# Mutating a minibinder against a ParB/Sulfiredoxin domain-containing protein

The target is a ParB/Sulfiredoxin domain-containing protein from Candidatus Omnitrophota.

Target sequence: MMGGSMETRALGKGLSALIPDKVSKPGGEVTFLKTELVQDNPFQPRTHYDENKLAELKASIKEKGILVPVLVRLKDGKYQVVAGERRLKAARSLSVQEIPAIVREVSDQEALVLALIENIQREELNPIEEAEAYKKLIEEFRYTQDMVAESVGKDRSTVTNLLRLLKLPAEIQQSVYDGGLSVGHARALLGVESPGEQKKFFDLVLKKGLSVRELEEIVRSGAKDSARRAKPRETRDRELAALEEQLQNALGTKVSIQARKKKGKIVIEYYSLDDLDRIIAKFKS

Starting binder sequence: MRKLELSRGEGPGITSAYLARRNGIPSLEFDFELPEDAPFTLRATFDGTAREGDRSITFRLESTLTRRDGRLRFRVRALEVVRR

A model of the two together, with the target as the first chain:
Amino acid sequence: MMGGSMETRALGKGLSALIPDKVSKPGGEVTFLKTELVQDNPFQPRTHYDENKLAELKASIKEKGILVPVLVRLKDGKYQVVAGERRLKAARSLSVQEIPAIVREVSDQEALVLALIENIQREELNPIEEAEAYKKLIEEFRYTQDMVAESVGKDRSTVTNLLRLLKLPAEIQQSVYDGGLSVGHARALLGVESPGEQKKFFDLVLKKGLSVRELEEIVRSGAKDSARRAKPRETRDRELAALEEQLQNALGTKVSIQARKKKGKIVIEYYSLDDLDRIIAKFKS
Amino acid sequence: MRKLELSRGEGPGITSAYLARRNGIPSLEFDFELPEDAPFTLRATFDGTAREGDRSITFRLESTLTRRDGRLRFRVRALEVVRR
């Protein structure tokens, strides 16, 4: 009886995508259940539905009936919807007596996965919420990015790009979540390696209202410069920046260091003769 | 701010030092050579006078720029300072 435990392990494997396929296939064994005997999904609490989309579904059901069966499981002597909650809601609203269903054995964990996938597919999720849902499928349920893409009907590159948004600093992610920053802007910022530079470009986008194209141009210019410059120059820039900061702290005035190939200039600003005298006094050591 | 006089120091590696004005802001500036990545020590002495109205500061500075172990260190020591 080892086959049973092997099938229960299917959660988190590539074959888990086949369970949704079997659920959605018209060739599954269909039975009709009294609509009143089918309970809501306990892992997908009641949410506010888009009234326009629900009305469209109701109209379709009135004209053609329910063509795609809902997936239900038998739990504690009761039928629970696992997939197709919108169809169940529409059927109740129209007082449809029976709903076509496929009754399957589905564990709590499998039911949770299917509810997550259905929620992703039906709602217009915020890009950060969508990325977090993809991450949950991968990390908690052992999906690959290919399996996620197949399950939600998206290209793998789309899934990969959304997952990358979660690598941005939290402030930037929050702006994407709130709608202050588009996915396109966020994707352009991912082309910047340094979180500090990402923050700088993010602030610039908000301050000046840059388009995605404008931001991409600015990021591309910076990335090109970095890629074409030799490593010795990058090390030297760190040395000069460290010296600049040290001198500013020591002298208490603006210090800038300008460098060109084999030459450089240290510029120490002062604002009065008294200020210069103060700076010179610090040179006594 | 009154006009500031420029002067130059001489010495190996720090090629000049002077008073200047950038966008109306006075500055004390040091030009230096930045050799390859090898360690080095550059030292120079220069004289300067800064004036503001009837007041002035005349100074002689010794500057040293050192690179060692990937770090740059810049030191300036006042050898003479005369305030008028």
């Amino acid at each position: 009886m080892m086959g049973g435990s092997m099938e229960t392990r299917a959660l988190g494997k590539g074959l888990s995508a086949l369970i949704p396929d079997k659920v959605s296939k018209p060739g599954g064994e269909v039975t009709f259940l009294k609509t009143e005997l089918v309970q809501d999904n306990p892992f997908q609490p009641r949410t506010h539905y888009d009234e326009n989309k629900l009305a469209e579904l109701k109209a379709s059901i009135k004209e053609k009936g329910i063509l795609v069966p809902v997936l239900v499981r038998l739990k504690d002597g009761k039928y629970q919807v696992v997939a197709g909650e919108r169809r169940l809601k529409a059927a109740r609203s129209l007082s449809v007596q029976e709903i076509p269903a496929i009754v399957r054995e589905v564990s709590d964990q499998e039911a949770l996965v299917l509810a997550l996938i259905e929620n992703i597919q039906r709602e217009e999720l915020n890009p950060i919420e969508e990325a977090e849902a993809y991450k949950k499928l991968i990390e908690e349920f052992r999906y690959t990015q290919d399996m996620v893409a197949e399950s939600v009907g998206k290209d793998r590159s789309t899934v990969t790009n959304l997952l990358r948004l979660l690598k941005l600093p939290a402030e930037i992610q929050q702006s994407v979540y709130d709608g202050g920053l588009s996915v396109g802007h966020a994707r352009a910022l991912l082309g910047v390696e340094s979180p500090g530079e990402q923050k700088k470009f993010f602030d610039l986008v908000l301050k000046k209202g840059l388009s995605v194209r404008e931001l991409e141009e600015i990021v591309r210019s910076g990335a090109k410069d970095s890629a074409r410059r030799a490593k010795p120059r990058e090390t030297r820039d760190r040395e000069l920046a460290a010296l600049e900061e040290q001198l500013q702290n020591a002298l208490g005035t603006k210090v800038s260091i300008q460098a060109r190939k084999k030459k450089g200039k240290i510029v120490i600003e002062y604002y009065s003769l008294d200020d210069l005298d103060r700076i010179i006094a610090k040179f006594k050591s | 701010m009154r006009k500031l006089e420029l002067s130059r120091g001489e010495g190996p590696g720090i090629t000049s030092a002077y008073l200047a004005r950038r966008n109306g802001i006075p500055s004390l500036e040091f030009d230096f050579e930045l050799p390859e990545d090898a360690p080095f020590t550059l030292r120079a002495t220069f004289d300067g006078t800064a004036r503001e109205g009837d007041r002035s500061i005349t100074f002689r500075l010794e500057s040293t720029l050192t690179r060692r172990d990937g770090r740059l260190r810049f030191r300036v020591r006042a050898l003479e300072v005369v305030r008028r």

Every structure and every change in binding here is a computational prediction, unconfirmed by measurement.

1. When F32Q, E36D and R73M are introduced into the starting binder, our baseline, predicted binding declines sharply. In the baseline, F32 on binder strand 2 makes a backbone hydrogen bond with target G264 and rests against target I257, K265 and I266, while the other two positions hardly engage. The variant cannot be placed reliably on the target. Trading a hydrophobic ring for a polar amide is the likeliest cause, though nothing isolates it. We keep the baseline.

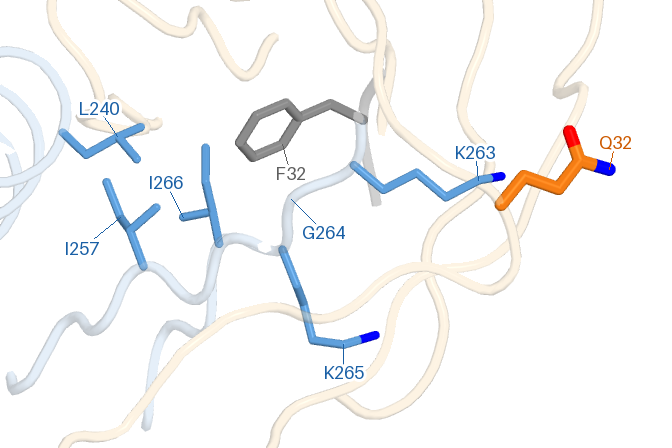
F32Q overlaid on the baseline pose near target I257, G264, K265 and I266, with the old side chain gray, the new one orange and target residues blue. In every panel, a dashed line is a polar contact in that particular model; the discussion ignores those that don't recur across predictions.

2. For the L28V, D31Y and F59V variant, we'd expect weaker binding than the baseline's. On binder strand 2, V28 keeps the backbone bond to target I268 but meets Y270 instead of F283, and Y31 replaces a salt bridge to target K265 with simple packing. Binder Y18 also loses its hydrogen bond to that lysine. On strand 4, V59 still reaches target I280. Smaller hydrophobic groups and lost polar pairing may both contribute, and we discard the set.

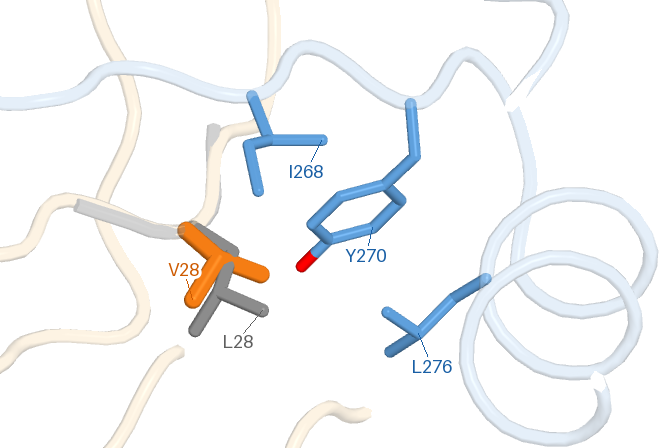
L28V, with the old binder overlaid on the new pose, near target I268, Y270 and L276.

3. Next come F30H, L61M and R71F, and the predicted verdict is detrimental. Histidine at binder position 30 preserves the backbone bond to target I266 but gives up phenylalanine's contact with I268. M61, on strand 4, touches target I280 as well as F283, while position 71 stays peripheral. A more polar ring may suit this hydrophobic spot poorly. The baseline stands.

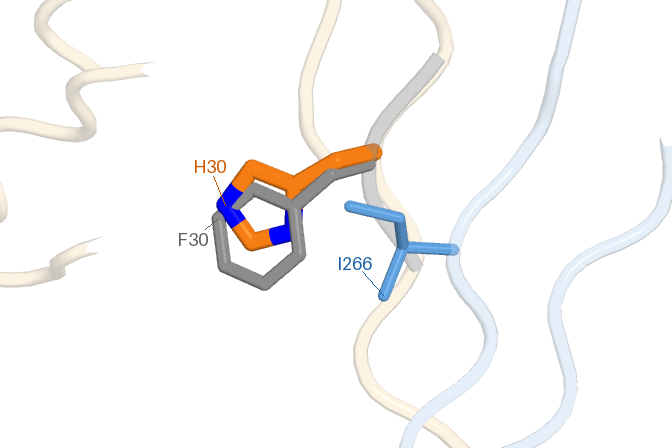
F30H, with the old binder overlaid on the new pose, beside target I266.

4. With Y18N, L28F and E52D in the baseline, modelled binding falls steeply. The shorter N18, on binder strand 1, loses the hydrogen bond to target K265, and the shorter D52, on strand 3, loses one to the backbone of target L273. F28 stays paired with target I268, but its packing shifts from F283 to L276 and I280. Lost polar reach and an altered fit are both plausible causes, and we keep none of these mutations.

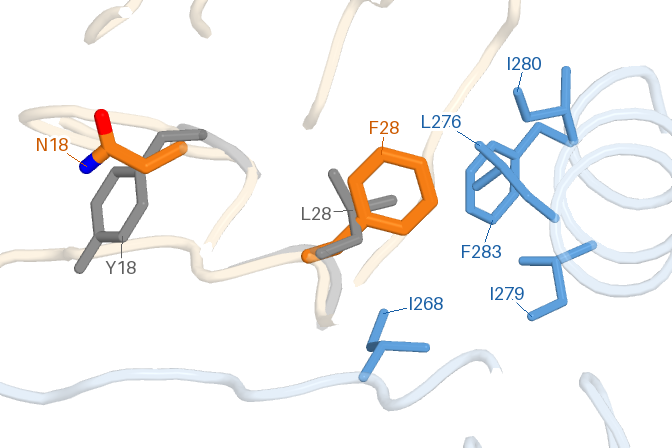
L28F and Y18N, with the old binder overlaid on the new pose, and target I268, L276, I280 and F283.

5. For L19F with E29Q, we'd expect binding on par with the baseline's. On binder strand 1, the larger F19 adds target L276 to its contact with Y270. Q29 still lies against target V267 but loses the salt bridge to K265, while binder R22 no longer sits near that like-charged lysine. Gains and losses may cancel, and the baseline stays.

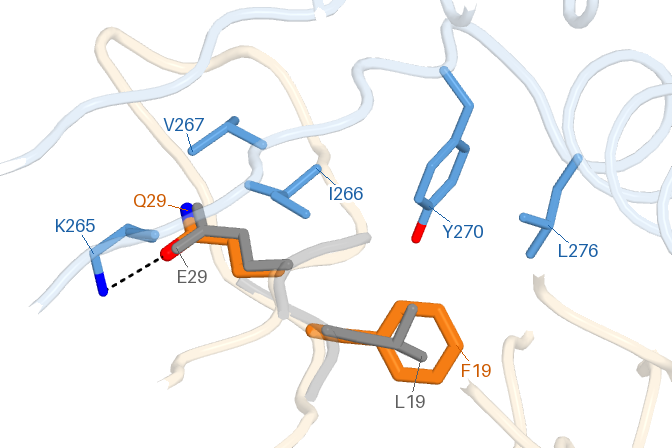
E29Q and L19F with target K265, V267, Y270 and L276.

6. For I25V, L34R and A78P, the computed verdict is little change. Binder V25 keeps the contacts with target E269 and Y271. In the loop after strand 2, R34 retains the backbone bond to target K262 but puts a positive charge beside R236, where leucine had packed. On strand 5, P78 lacks an amide hydrogen and loses the backbone bond to target F283, yet nestles against I280 and F283, which may compensate. Nothing is carried forward.

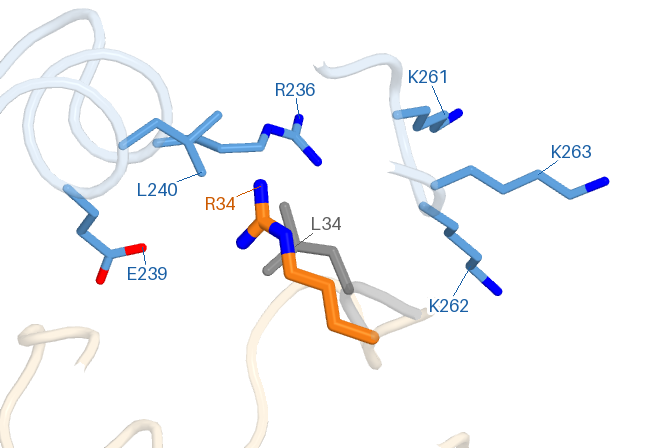
L34R among target R236, E239, L240 and K262.

7. When S7T and L34F enter the baseline, predicted binding improves. Binder position 7 lies in a loop with no lasting target contact either way. F34 does what leucine did, leaning on target R236 and bonding to the backbone of K262. A broad, uncharged ring could cover the arginine better, but the unchanged partners leave the gain unexplained. Both mutations join the baseline.

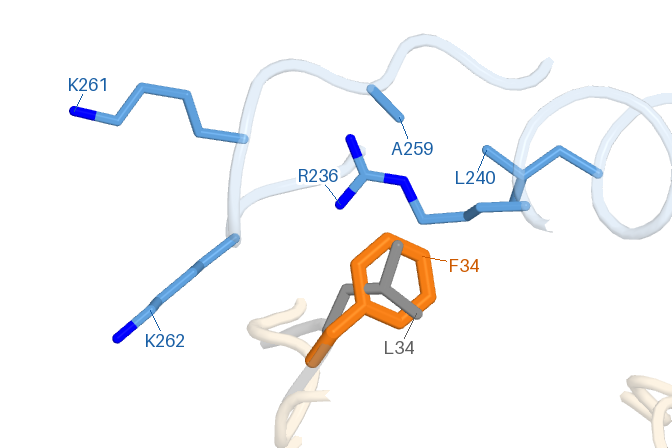
L34F, with the old binder overlaid on the new pose, near target R236, L240, A259 and K262.

8. For the F32H and E33R variant, we'd expect weaker binding than the new baseline's. Binder H32 holds the backbone bond to target G264 but loses the packing along G264, K265 and I266. R33 gives up glutamate's contact with target K263 and brings positive charge to a lysine-rich stretch. Either could hurt, and as with glutamine, a polar residue at position 32 accompanies a loss. We drop both.

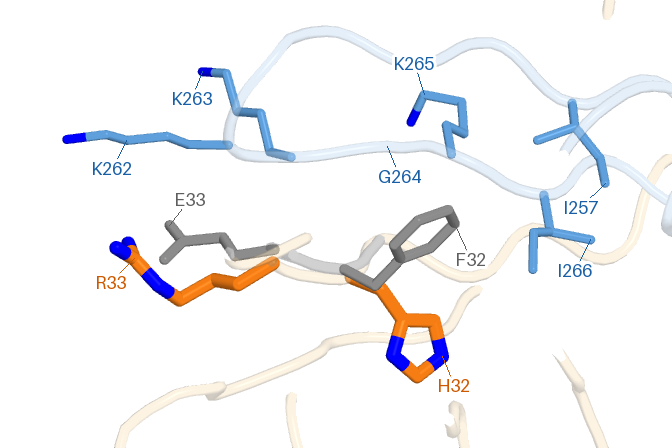
F32H and E33R beside target I257 and K262 through I266.

9. We turn to L28K, E36L and E52N, and the predicted verdict is strongly detrimental. No dependable bound structure emerges, so we reason from the baseline. There, binder L28 pairs with target I268, E36 touches target K262, and E52 hydrogen-bonds to the backbone of target L273. The variant would place a lysine near hydrophobic surface and remove an acid beside a target lysine, either of which could be costly. The baseline is unchanged.

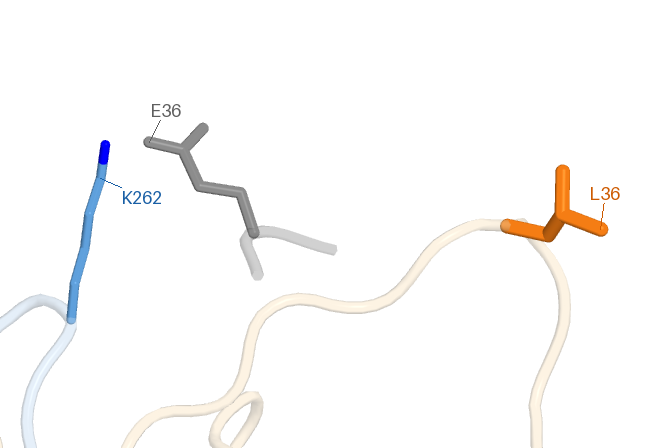
E36L overlaid on the baseline pose beside target K262.

10. When we introduce P26N, E36D and L72Y, computed binding improves. Binder N26 keeps proline's backbone bond and packing with target Y270. In the loop, D36 turns a simple contact with target K262 into a salt bridge, and nearby F34 gains target A259 and K263. On strand 5, Y72 extends along a target helix, adding R236 to E239, L240 and L243. Charge pairing and wider coverage may both help, and all three mutations enter the baseline.

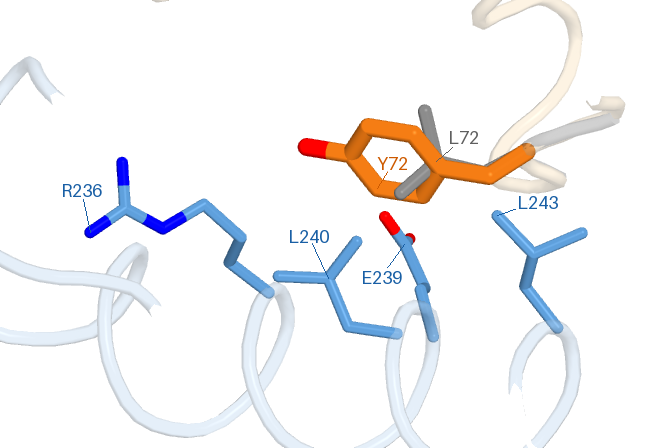
L72Y against target R236, E239, L240 and L243.

11. For Y72W with R77V, we'd expect binding to match this updated baseline's. Binder W72 gains a hydrogen bond to target E239 and keeps L240 and L243, but leaves R236. V77, also on strand 5, loses only a glancing contact with the target's tail. Other contacts come and go, so tryptophan seems to be accommodated without net benefit. We stay with Y72 and R77.

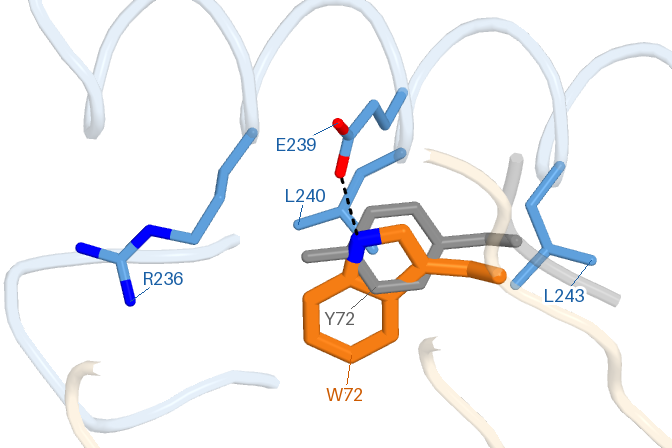
Y72W against target R236, E239, L240 and L243.

12. For A78G and V81N, the modelled verdict is detrimental. Both sit on binder strand 5. A78 has a backbone bond and packing with target F283, whereas glycine only grazes it, and N81 loses valine's contact with target I280. Added flexibility and less hydrophobic surface probably loosen this edge of the interface. Neither mutation is kept.

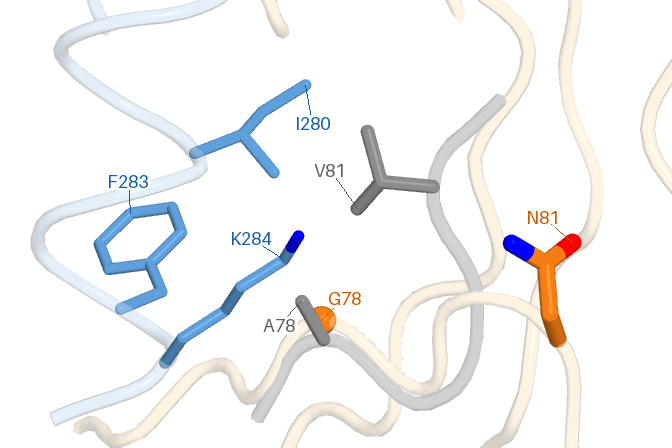
A78G and V81N near target I280, F283 and K284.

13. When N23D and R77E are added to the baseline, predicted binding holds steady. Binder position 23, in a loop, has no consistent target partner before or after, and position 77 merely brushes target F283 with either charge. These side chains appear too peripheral for their charge to matter much. We retain the baseline.

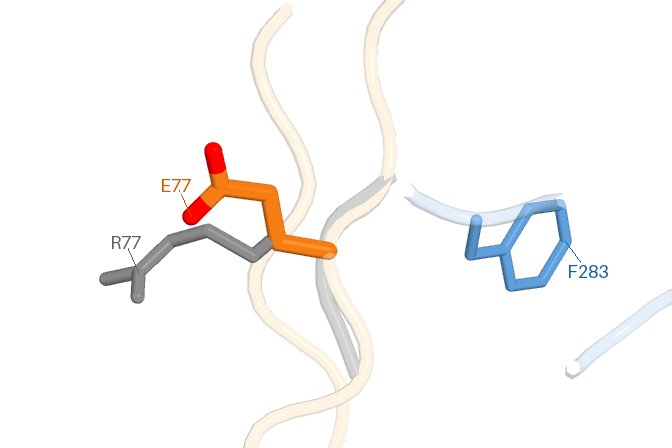
R77E, with the old binder overlaid on the new pose, near target F283.

14. For S27T, Y72L and A78S, we'd expect weaker binding than the baseline's. Returning binder position 72 to leucine removes its contact with target R236, and binder F34 loses target K263. Meanwhile T27, on strand 2, settles against target V267 and E269, and S78 bonds to the backbones of target I280 and F283 but lacks alanine's packing. The new contacts apparently fail to offset the lost ones, although we can't separate the three mutations. The baseline stands.

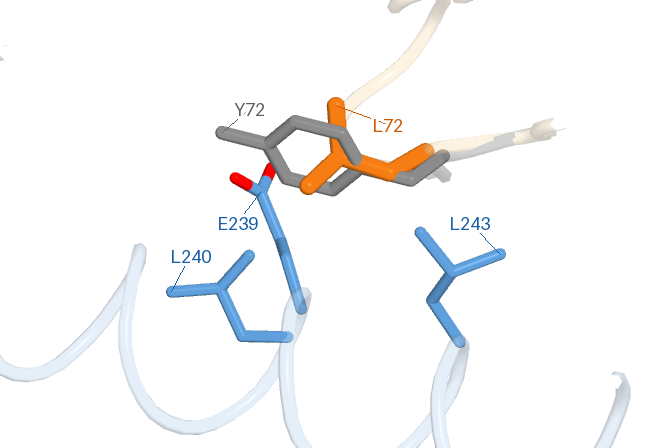
Y72L, with the old binder overlaid on the new pose, beside target E239, L240 and L243.

15. Now take L19A, L28P and F74Y, where the predicted verdict is strongly detrimental. Binder A19 no longer reaches target Y270. P28 loses the backbone bond to target I268, as we might expect from a residue that cannot donate one. Y74, on strand 5, keeps target L243, L247 and I266, though it brings a hydroxyl into hydrophobic surroundings. Broken strand pairing is a likely contributor, and we set all three aside.

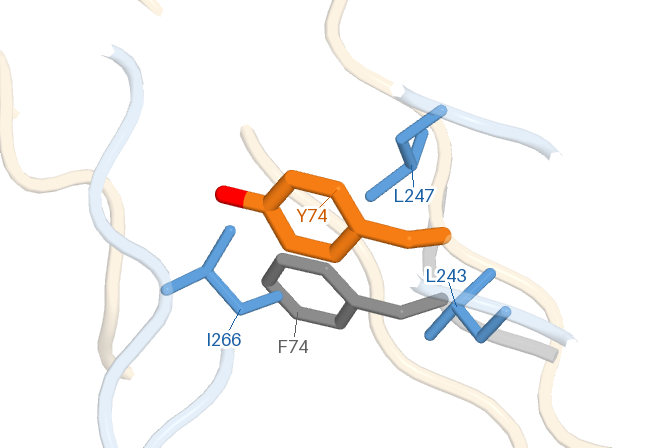
F74Y, with the old binder overlaid on the new pose, among target L243, L247 and I266.

16. With R2H, Y72M and V81Y introduced, modelled binding stays about level. Binder H2, in a loop, only skims target Y270. M72 holds target R236 and L240 but lets go of E239 and L243. Y81 keeps target I280, reaches K284 and hydrogen-bonds to D277, perhaps making up the difference. In this combination, then, position 72 can do without a ring. The baseline remains.

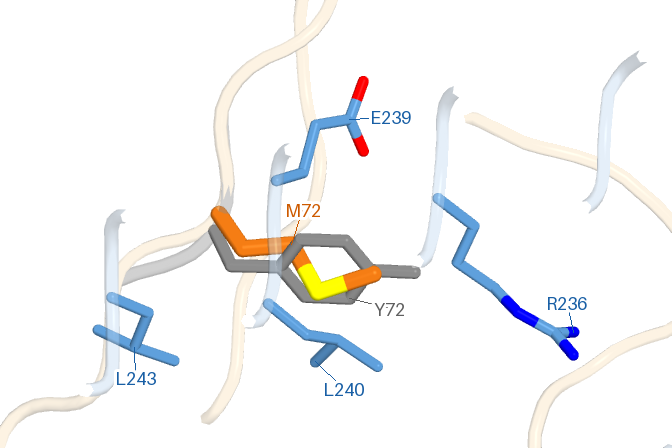
Y72M against target R236, E239, L240 and L243.

17. For I57L with G70N, we'd expect binding comparable to the baseline's. On binder strand 4, L57 keeps target L273 and D277 and adds L276, while loop position 70 stays at the fringe of target E239. Two hydrophobic side chains of equal size seem to serve this helix equally well, and neither mutation is adopted.

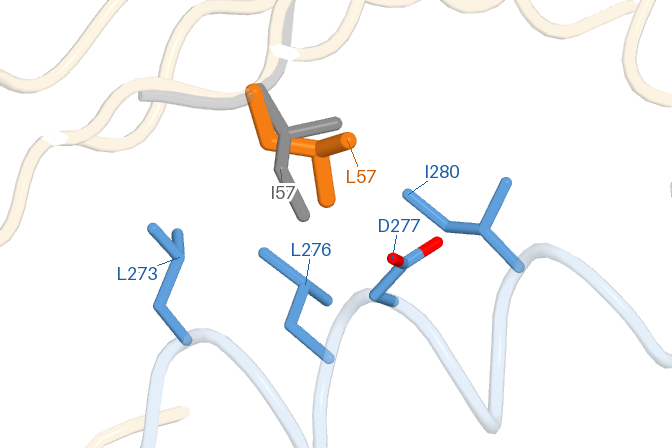
I57L beside target L273, L276, D277 and I280.

The best design overall is variant 10, which carries S7T, P26N, L34F, E36D and L72Y and is predicted to bind far better than the starting binder.

Final binder sequence: MRKLELTRGEGPGITSAYLARRNGINSLEFDFEFPDDAPFTLRATFDGTAREGDRSITFRLESTLTRRDGRYRFRVRALEVVRR

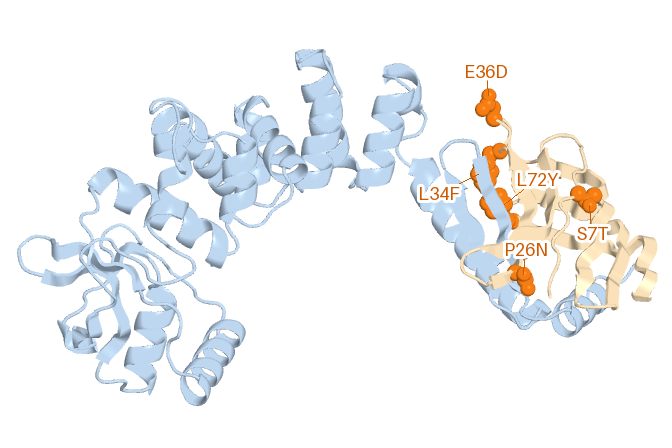
The whole final complex, with the target pale blue, the binder pale orange and side chains that differ from the start as orange spheres.

So what does this target want from a binder? The predictions favor a paired strand, with binder positions 26, 28, 30 and 32 making backbone bonds to target Y270, I268, I266 and G264. They favor leucine at 28 and phenylalanine at 30 and 32, since variants can keep those bonds and still fare worse with other side chains. Beyond that strand, they favor hydrophobic cover: binder F74 against target L243, L247 and I266, and binder F59, L61, V76, A78 and V81 around target I280 and F283.

Near target R236 and L240, the predictions favor large side chains such as binder F34 and Y72, with tryptophan or methionine tolerated at 72. They also favor polar partners for the target's lysines, with binder D36 at target K262 and binder Y18 and D31 at target K265, along with a glutamate at binder position 52 to reach the backbone of target L273.

The models argue against proline or lysine at binder position 28, polar replacements for the phenylalanines on strand 2, shorter hydrogen-bonding side chains at 18 and 52, and stripping the packing from 78 and 81. Because every variant combines mutations, each of these preferences remains an inference.